Substitutions in a nanobody against a helix-turn-helix transcriptional regulator

The target is a helix-turn-helix transcriptional regulator from Cyanobacteriota, possibly a single domain of it.

Target sequence: MPKKPDPPSPTEISPLKQLREELGMSQEDFARALGISGQTVSRWELRKNVPTFTVQQMKALERLLQTIGKTILDLPDQL

Starting nanobody (VHH), numbered sequentially along the chain: DVQLVESGGGLVNPGGSLRLSCAASGRTFSRNVTGWFRQAPGKEREFVVAIFSSIRISDAVSLEGRFTISRDNAKNTVYLQINSLRPEDTAVYYCASGNFPSLSTVNYPDEWEYWGQGTLVTVSS

Folding the sequences together gives this model.
Amino acid sequence: MPKKPDPPSPTEISPLKQLREELGMSQEDFARALGISGQTVSRWELRKNVPTFTVQQMKALERLLQTIGKTILDLPDQL
Amino acid sequence: DVQLVESGGGLVNPGGSLRLSCAASGRTFSRNVTGWFRQAPGKEREFVVAIFSSIRISDAVSLEGRFTISRDNAKNTVYLQINSLRPEDTAVYYCASGNFPSLSTVNYPDEWEYWGQGTLVTVSS
């Protein structure tokens, strides 16, 4: 039987996790603010999936960034 | 100024795939938003997908995962991979580029500064 691919290494620091922690939010709270599941946030932070935002999710993210005085332009080149 | 040249369109059978290219000259892509729109006969131009740096923005057309945007900075080129093509995907596909202070408005065509001439994708029925 073919072997399942290994998950990405957890030793890399996720820029998305750093942002969420700067916001002071749990994965569940962050997910709720974006209108996605906590599992999706977890998979993005573990680099299992490449983040893709809907227009609506982008609007929500930008509102969160404003609470800490940031905009989309302050995000790192890689999430 | 930015000049955009699309290529890769053509006639394909249902279920096929195409990769569209948008070659840019002028400003670099690293801080501009690049996006793909499409316009079918008799319809308004509609947003497909966009990319800013590593951030990808989707909307109704691209939510099914059949449309993948990517960027090659060395070639100043953005790609749109279209899989599982359907007759309703028949349209002229346009590349666009612009500077956006907010990415929540990329789905509005009037917000974009630069447009290519378009490349026709025809999916046989």
């Amino acid at each position: 039987m073919p072997k399942k691919p290994d998950p990405p290494s957890p030793t890399e620091i996720s820029p998305l996790k750093q942002l969420r922690e700067e916001l002071g939010m749990s994965q569940e709270d962050f997910a709720r603010a974006l209108g996605i599941s906590g599992q999706t946030v977890s998979r993005w932070e573990l680099r299992k999936n490449v983040p893709t935002f809907t227009v609506q999710q982008m609007k929500a993210l930008e509102r969160l960034l404003q609470t800490i005085g940031k905009t989309i332009l302050d995000l790192p080149d890689q999430l | 100024d930015v000049q955009l040249v699309e290529s890769g369109g053509g006639l394909v059978n249902p279920g096929g795939s195409l990769r569209l290219s948008c070659a840019a000259s002028g400003r670099t892509f690293s801080r501009n938003v690049t996006g793909w729109f499409r316009q079918a006969p008799g319809k308004e131009r509609e947003f497909v997908v966009a990319i800013f740096s590593s951030i990808r923005i989707s909307d109704a057309v691209s939510l099914e995962g059949r449309f993948t945007i990517s960027r090659d900075n060395a070639k100043n080129t953005v790609y749109l991979q279209i899989n599982s093509l359907r007759p309703e995907d028949t349209a002229v596909y346009y590349c666009a580029s612009g500077n956006f202070p907010s990415l929540s408005t990329v789905n509005y065509p009037d917000e974009w500064e630069y447009w290519g001439q378009g490349t026709l994708v025809t999916v046989s029925s």

All structures and binding effects here are computed rather than measured, and they may be mistaken.

In round 1, I57V is predicted to be unfavorable for binding. The binder's I57, in CDR2, rests against V55 in a target helix. Valine keeps the branched, nonpolar character but is one carbon shorter, which may loosen the fit in this setting. The variant yields no reliable model of the complex, so its contacts are unknown. The starting sequence remains the best design so far.

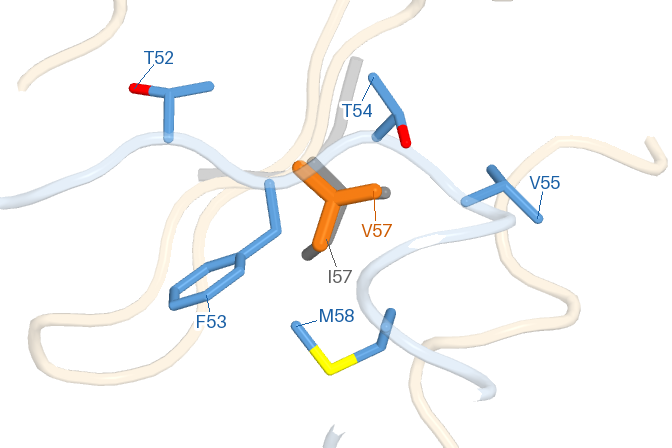
I57V near target T54, V55 and M58, with the old side chain in gray, the new one in orange and target residues in blue. Dashes in these pictures mark polar contacts in a single prediction; the description keeps to bonds found in a majority of the models.

In round 2, the binder is changed by R56T+L103R. What follows for predicted binding is a large impairment. In CDR2, binder R56 lies against target V50 and T52 and makes a backbone-to-backbone hydrogen bond with target F53. In CDR3, binder L103 sits against target M58 and I72 while its backbone bonds to target E62. Arginine would bring a charge to that nonpolar patch, a plausible cost, but the variant cannot be placed with confidence and the two effects cannot be separated. Neither substitution is kept.

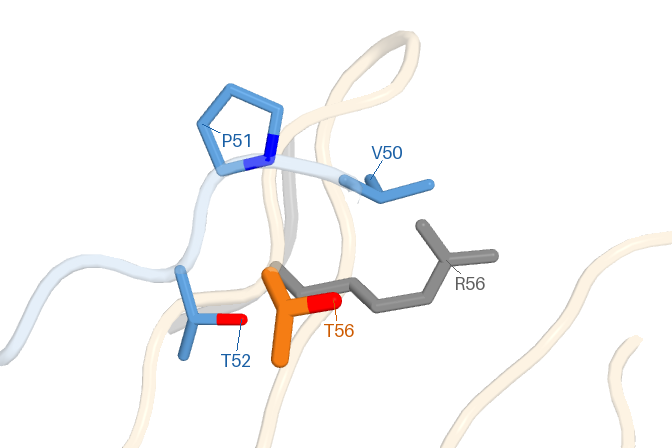
R56T beside target V50, P51 and T52.

Round 3 concerns R56K+V106N, and predicted binding worsens sharply. Lysine preserves the charge of binder R56 but lacks its flat guanidinium end, which could alter the fit against target V50 and T52. Asparagine puts a polar group in CDR3 where binder V106 only grazes target V55. No dependable complex emerges to show which matters, and the starting design stands.

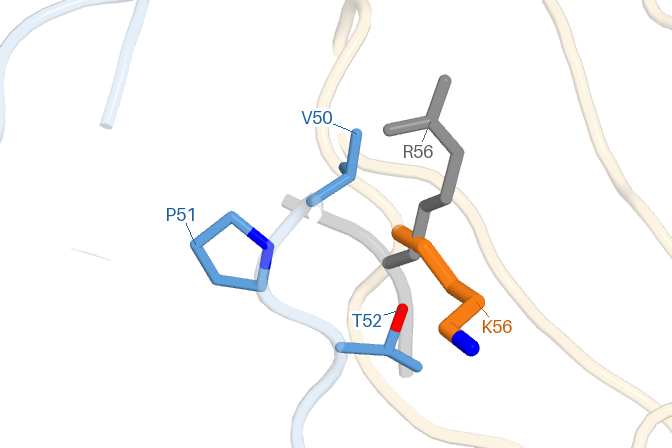
R56K, laid onto the earlier design's pose, beside target V50, P51 and T52.

With S53R in round 4, the modelled interface is likely better than that of the best design so far. Binder S53, in CDR2, touches D77 in a target loop and hydrogen-bonds to its backbone. Arginine still touches D77, but forms a salt bridge with it and reaches the backbone of target L75. Meanwhile binder R31 gives up its own salt bridge to D77, and binder F52 gains contact with target I72. A long, positive side chain appears to suit this acidic site and its available backbone. S53R is carried forward.

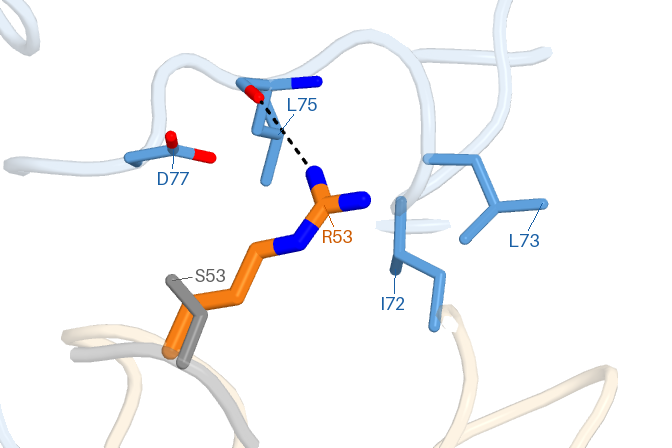
S53R among target I72, L73, L75 and D77.

In round 5, S104G is computed to be neutral for binding. Binder S104, in CDR3, leans on target K59, whereas glycine only brushes target V55, M58, K59 and E62. The serine side chain therefore seems to contribute little at this stage. With nothing gained, serine stays.

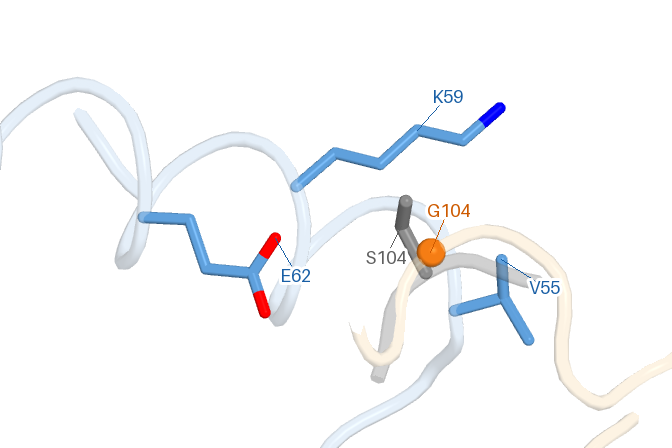
S104G facing target V55, K59 and E62.

In round 6, the binder, now carrying R53, is changed by I57V. The predicted result is a large impairment of binding. Isoleucine again provides a contact with target V55, and the shorter valine again leaves no trustworthy model. Arginine at binder position 53 evidently does not compensate for this trimming, and I57 is retained.

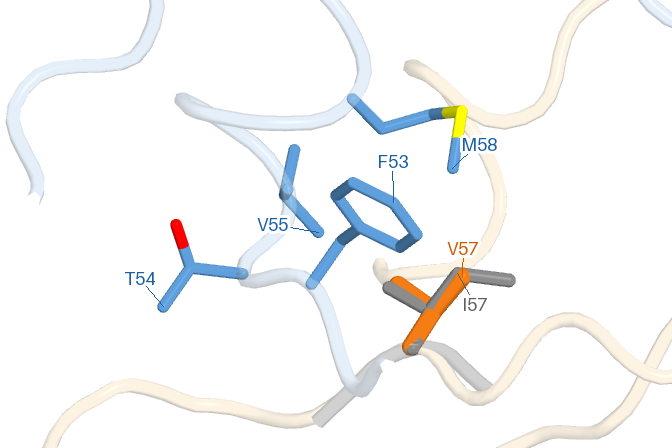
I57V, laid onto the earlier design's pose, near target F53, T54, V55 and M58.

Round 7 concerns R53K, and predicted binding holds. Like arginine, the binder's lysine bonds to the backbone of target L75 and lies against target D77. The salt bridge disappears, while binder I57 picks up contact with target M58. This suggests that reach and backbone hydrogen bonding may matter more here than the salt bridge itself. The best design so far keeps R53.

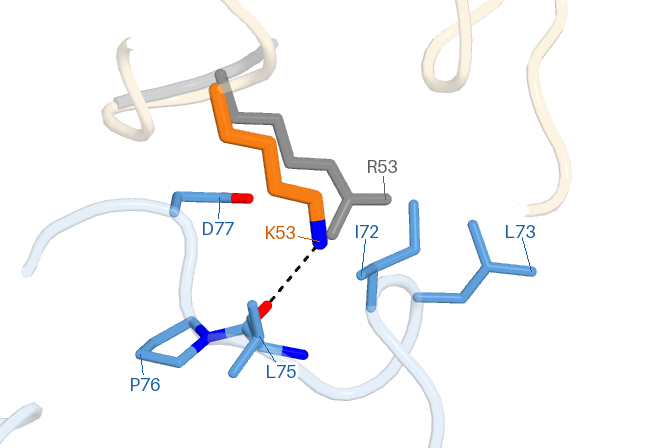
R53K beside target L73, L75, P76 and D77.

With S104E in round 8, the modelled interface is likely far worse than that of the best design so far. Binder S104 touches target K59, so glutamate might seem a natural charge partner. However, target E62 is also close, and the variant has no well-defined binding arrangement. Since both serine and glycine are tolerated, crowding or repulsion from E62 is a reasonable inference. The substitution is dropped.

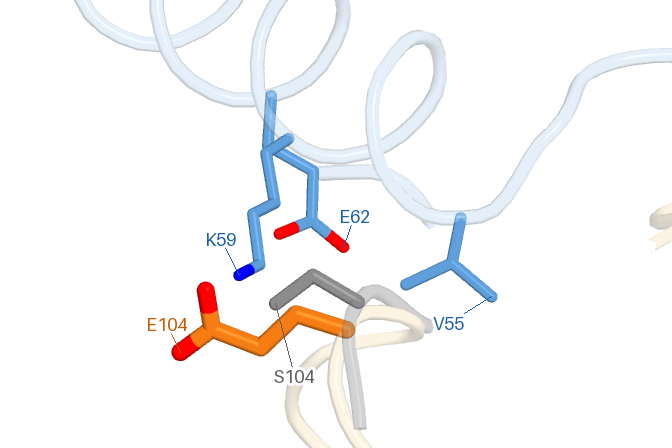
S104E facing target V55, K59 and E62.

In round 9, I57W is predicted to be strongly unfavorable for binding. Tryptophan is hydrophobic, like the binder isoleucine that meets target V55, but its rigid double ring needs much more room. The complex can no longer be modelled convincingly, perhaps because the ring does not fit so close to the target helix. Isoleucine stays.

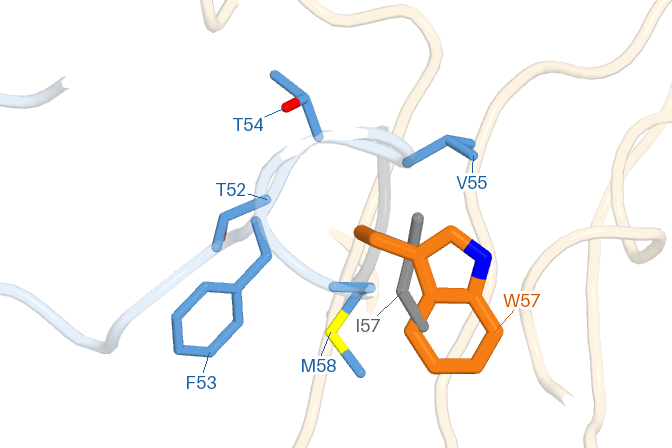
I57W near target F53, T54, V55 and M58.

In round 10, the binder is changed by R31K+R56T. No net effect on binding is predicted. In CDR1, binder R31 by now touches target L73, and lysine makes no lasting contact in its place. Binder T56 keeps the contact with target T52 and the backbone bond to target F53, but does not reach target V50. Target I72 gains contact with binder I55 and loses it with binder F52. The backbone pairing thus survives without arginine at 56, although the two substitutions could be offsetting each other. Neither is adopted.

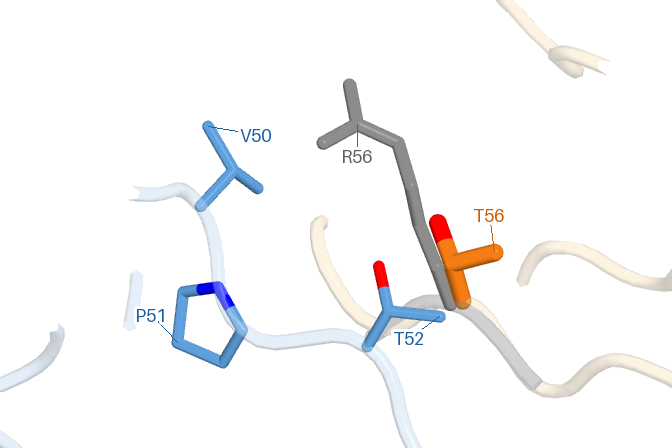
R56T beside target V50, P51 and T52.

Round 11 concerns F52I+L103R, and predicted binding worsens greatly. Binder F52, in CDR2, covers target I72 and L73, while binder L103 meets target M58 and I72. The pair removes an aromatic ring and adds a charge on the same hydrophobic surface, and no credible complex results. L103R has now appeared in two large losses, which casts suspicion on it, though both involve a second substitution. The design is left as it was.

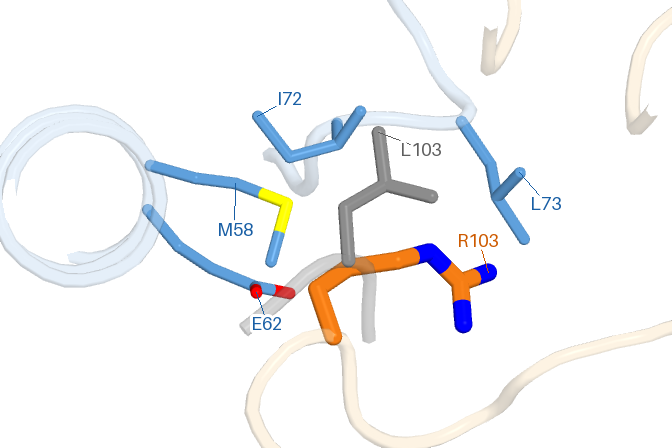
L103R among target M58, E62, I72 and L73.

With I57V+S58Y in round 12, the modelled interface is likely better than that of the best design so far. In CDR2, binder V57 touches both V55 and M58 of the target, where isoleucine touched only V55. Binder Y58 keeps serine's backbone bond to target F53, restores one to target V55 that the starting design had, and adds contact with target T52. Binder framework residue F47 also comes against target V55.

Because I57V alone fares much worse on this same background, tyrosine appears to make the difference, perhaps by seating the loop so that valine fits. S58Y is not tested alone, so whether valine helps is unknown. Both substitutions are carried forward.

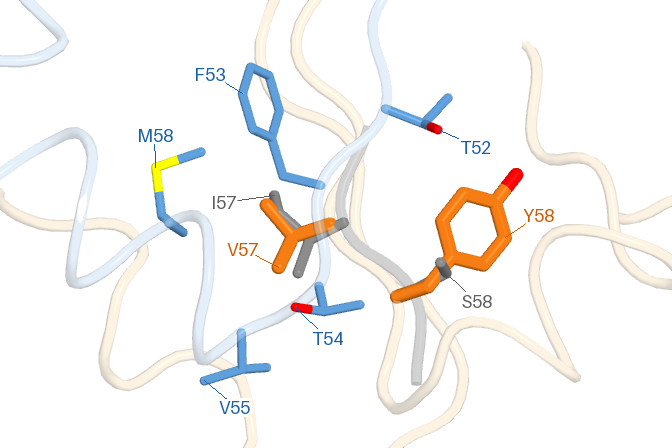
I57V+S58Y along target T52, F53, T54, V55 and M58.

In round 13, R53L+L103I is computed to be highly unfavorable for binding. Leucine at binder position 53 can form neither the salt bridge to target D77 nor the side-chain hydrogen bond to the backbone of target L75. Isoleucine at binder position 103 stays nonpolar but branches closer to the backbone, which may disturb the fit against target M58 and I72. With no reliable structure, either could be responsible, and both are discarded.

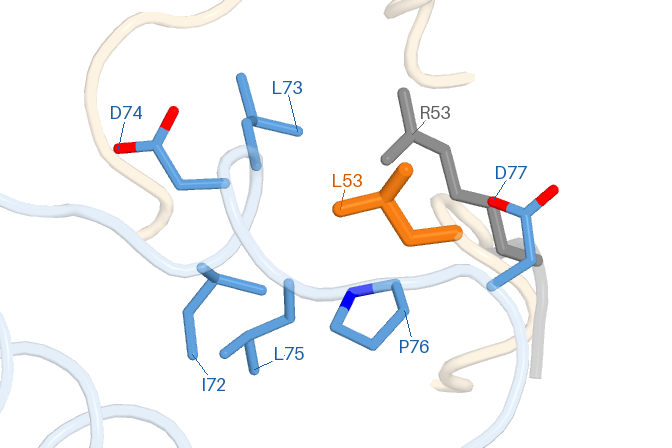
R53L beside target L73, D74, L75 and D77.

In round 14, the binder is changed by S54E+S102N. What follows in the prediction is a severe impairment of binding. Binder S54, in CDR2, hydrogen-bonds to the backbone of target D77 and L79 and touches target Q78. Binder S102, in CDR3, hydrogen-bonds to target E62. Glutamate adds bulk and negative charge beside an aspartate, and asparagine changes the geometry of the bond donor. Both are possible costs, but the variant's placement is too uncertain to tell. The serines remain.

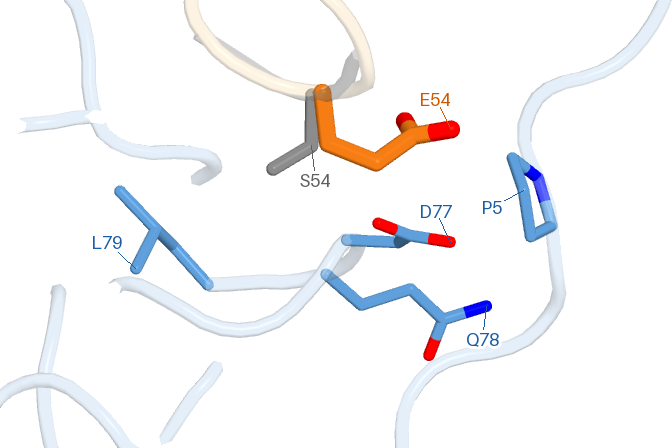
S54E, laid onto the earlier design's pose, near target D77, Q78 and L79.

Round 15 concerns S54R+S102A, and predicted binding worsens by a wide margin. Arginine puts a long, positive side chain where binder S54 nestles against the target backbone, and alanine removes the hydroxyl with which binder S102 bonds to target E62. Again no dependable complex forms. Losses with either charge at 54 would fit a need for a small residue, but position 102 changes both times and could equally explain them. Neither substitution is kept.

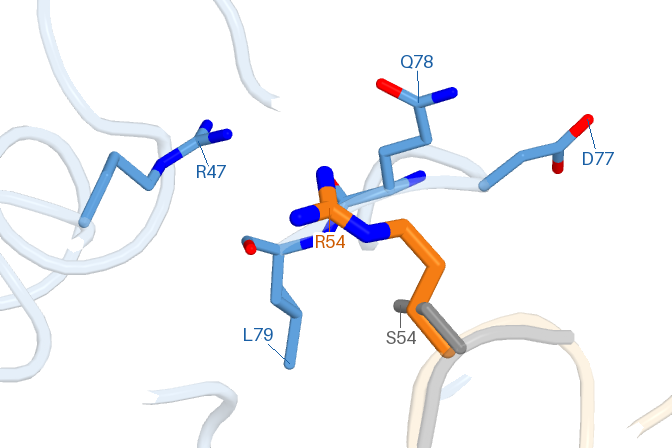
S54R, laid onto the earlier design's pose, near target R47, D77, Q78 and L79.

With F100H in round 16, the modelled interface is likely much worse than that of the best design so far. Binder F100, in CDR3, has no persistent contact with the target, yet the histidine variant cannot be confidently positioned. The contacts do not explain this. Phenylalanine may support the shape of its own loop in a way the more polar ring cannot, and it is retained.

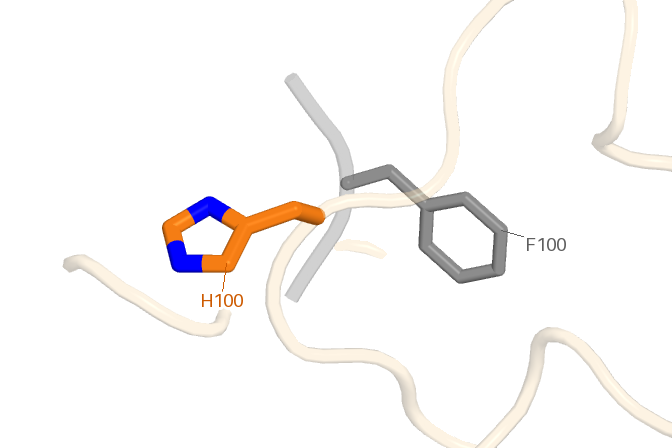
F100H, laid onto the earlier design's pose, with no target residue close enough to draw.

In round 17, R56T is predicted to be favorable for binding. In the design carrying V57 and Y58, binder R56 no longer reaches target V50. Threonine preserves what remains, the contact with target T52 and the backbone bond to target F53. Elsewhere, binder framework residue V61 gains contact with target T54 and binder S104 gains a hydrogen bond to target E62, while binder F52 loses contact with target I72.

Threonine is compact and favors an extended backbone, so it may help this strand-like pairing settle. The same substitution brings no gain alongside R31K or L103R on earlier backgrounds, so its benefit may depend on the surrounding sequence. R56T is carried forward.

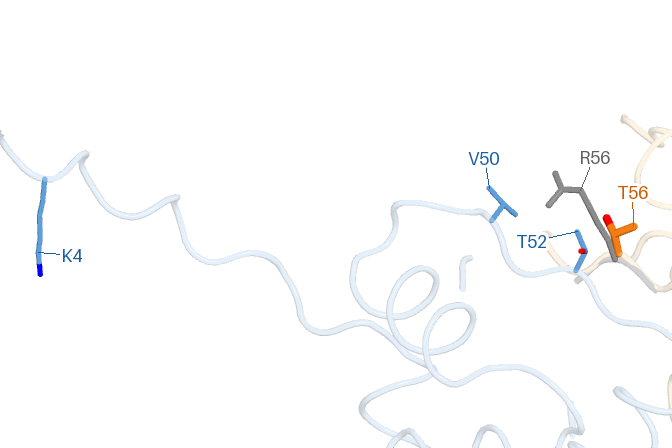
R56T near target K4, V50 and T52.

The best design overall carries S53R+R56T+I57V+S58Y, all in CDR2. It is predicted to bind far better than the starting nanobody, and its interface is modelled with confidence.

Final sequence: DVQLVESGGGLVNPGGSLRLSCAASGRTFSRNVTGWFRQAPGKEREFVVAIFRSITVYDAVSLEGRFTISRDNAKNTVYLQINSLRPEDTAVYYCASGNFPSLSTVNYPDEWEYWGQGTLVTVSS

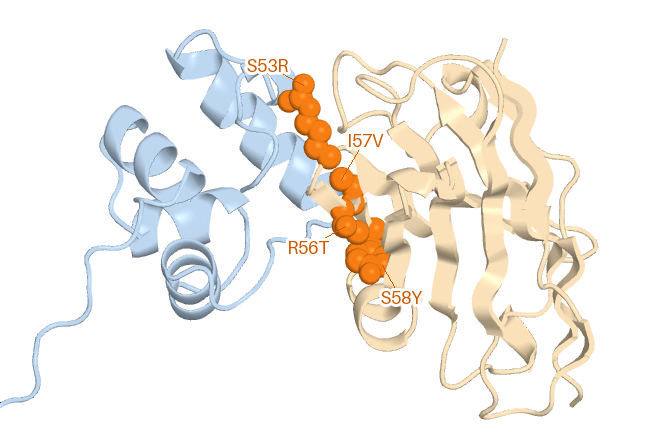
The whole final complex, with the target in pale blue, the binder in pale orange and side chains that differ from the start as orange spheres.

Against this target, the predictions favor a CDR2 that pairs backbone to backbone with target F53 and V55 through binder positions 56 and 58. Threonine at 56 and tyrosine at 58, both touching target T52, do best. Between them, position 57 suits a modest aliphatic side chain, with valine favored only in the company of Y58. At binder position 53, the predictions favor arginine, or about equally lysine, reaching target D77 and the backbone of L75.

The best model also retains hydrophobic cover from binder F52, I55 and L103 across target F53, M58, I72, L73 and L79, while binder F47 and N107 help surround target V55. Small hydroxyl side chains supply hydrogen bonds, from binder S54 to the target's C-terminal backbone and from binder S102 and S104 to target E62.

The predictions disfavor tryptophan at binder position 57, valine there without Y58, glutamate at 104 and histidine at 100, even though F100 makes no lasting target contact. Arginine at 103, leucine at 53 and replacements of S54 or S102 also look risky, but that evidence comes only from paired substitutions.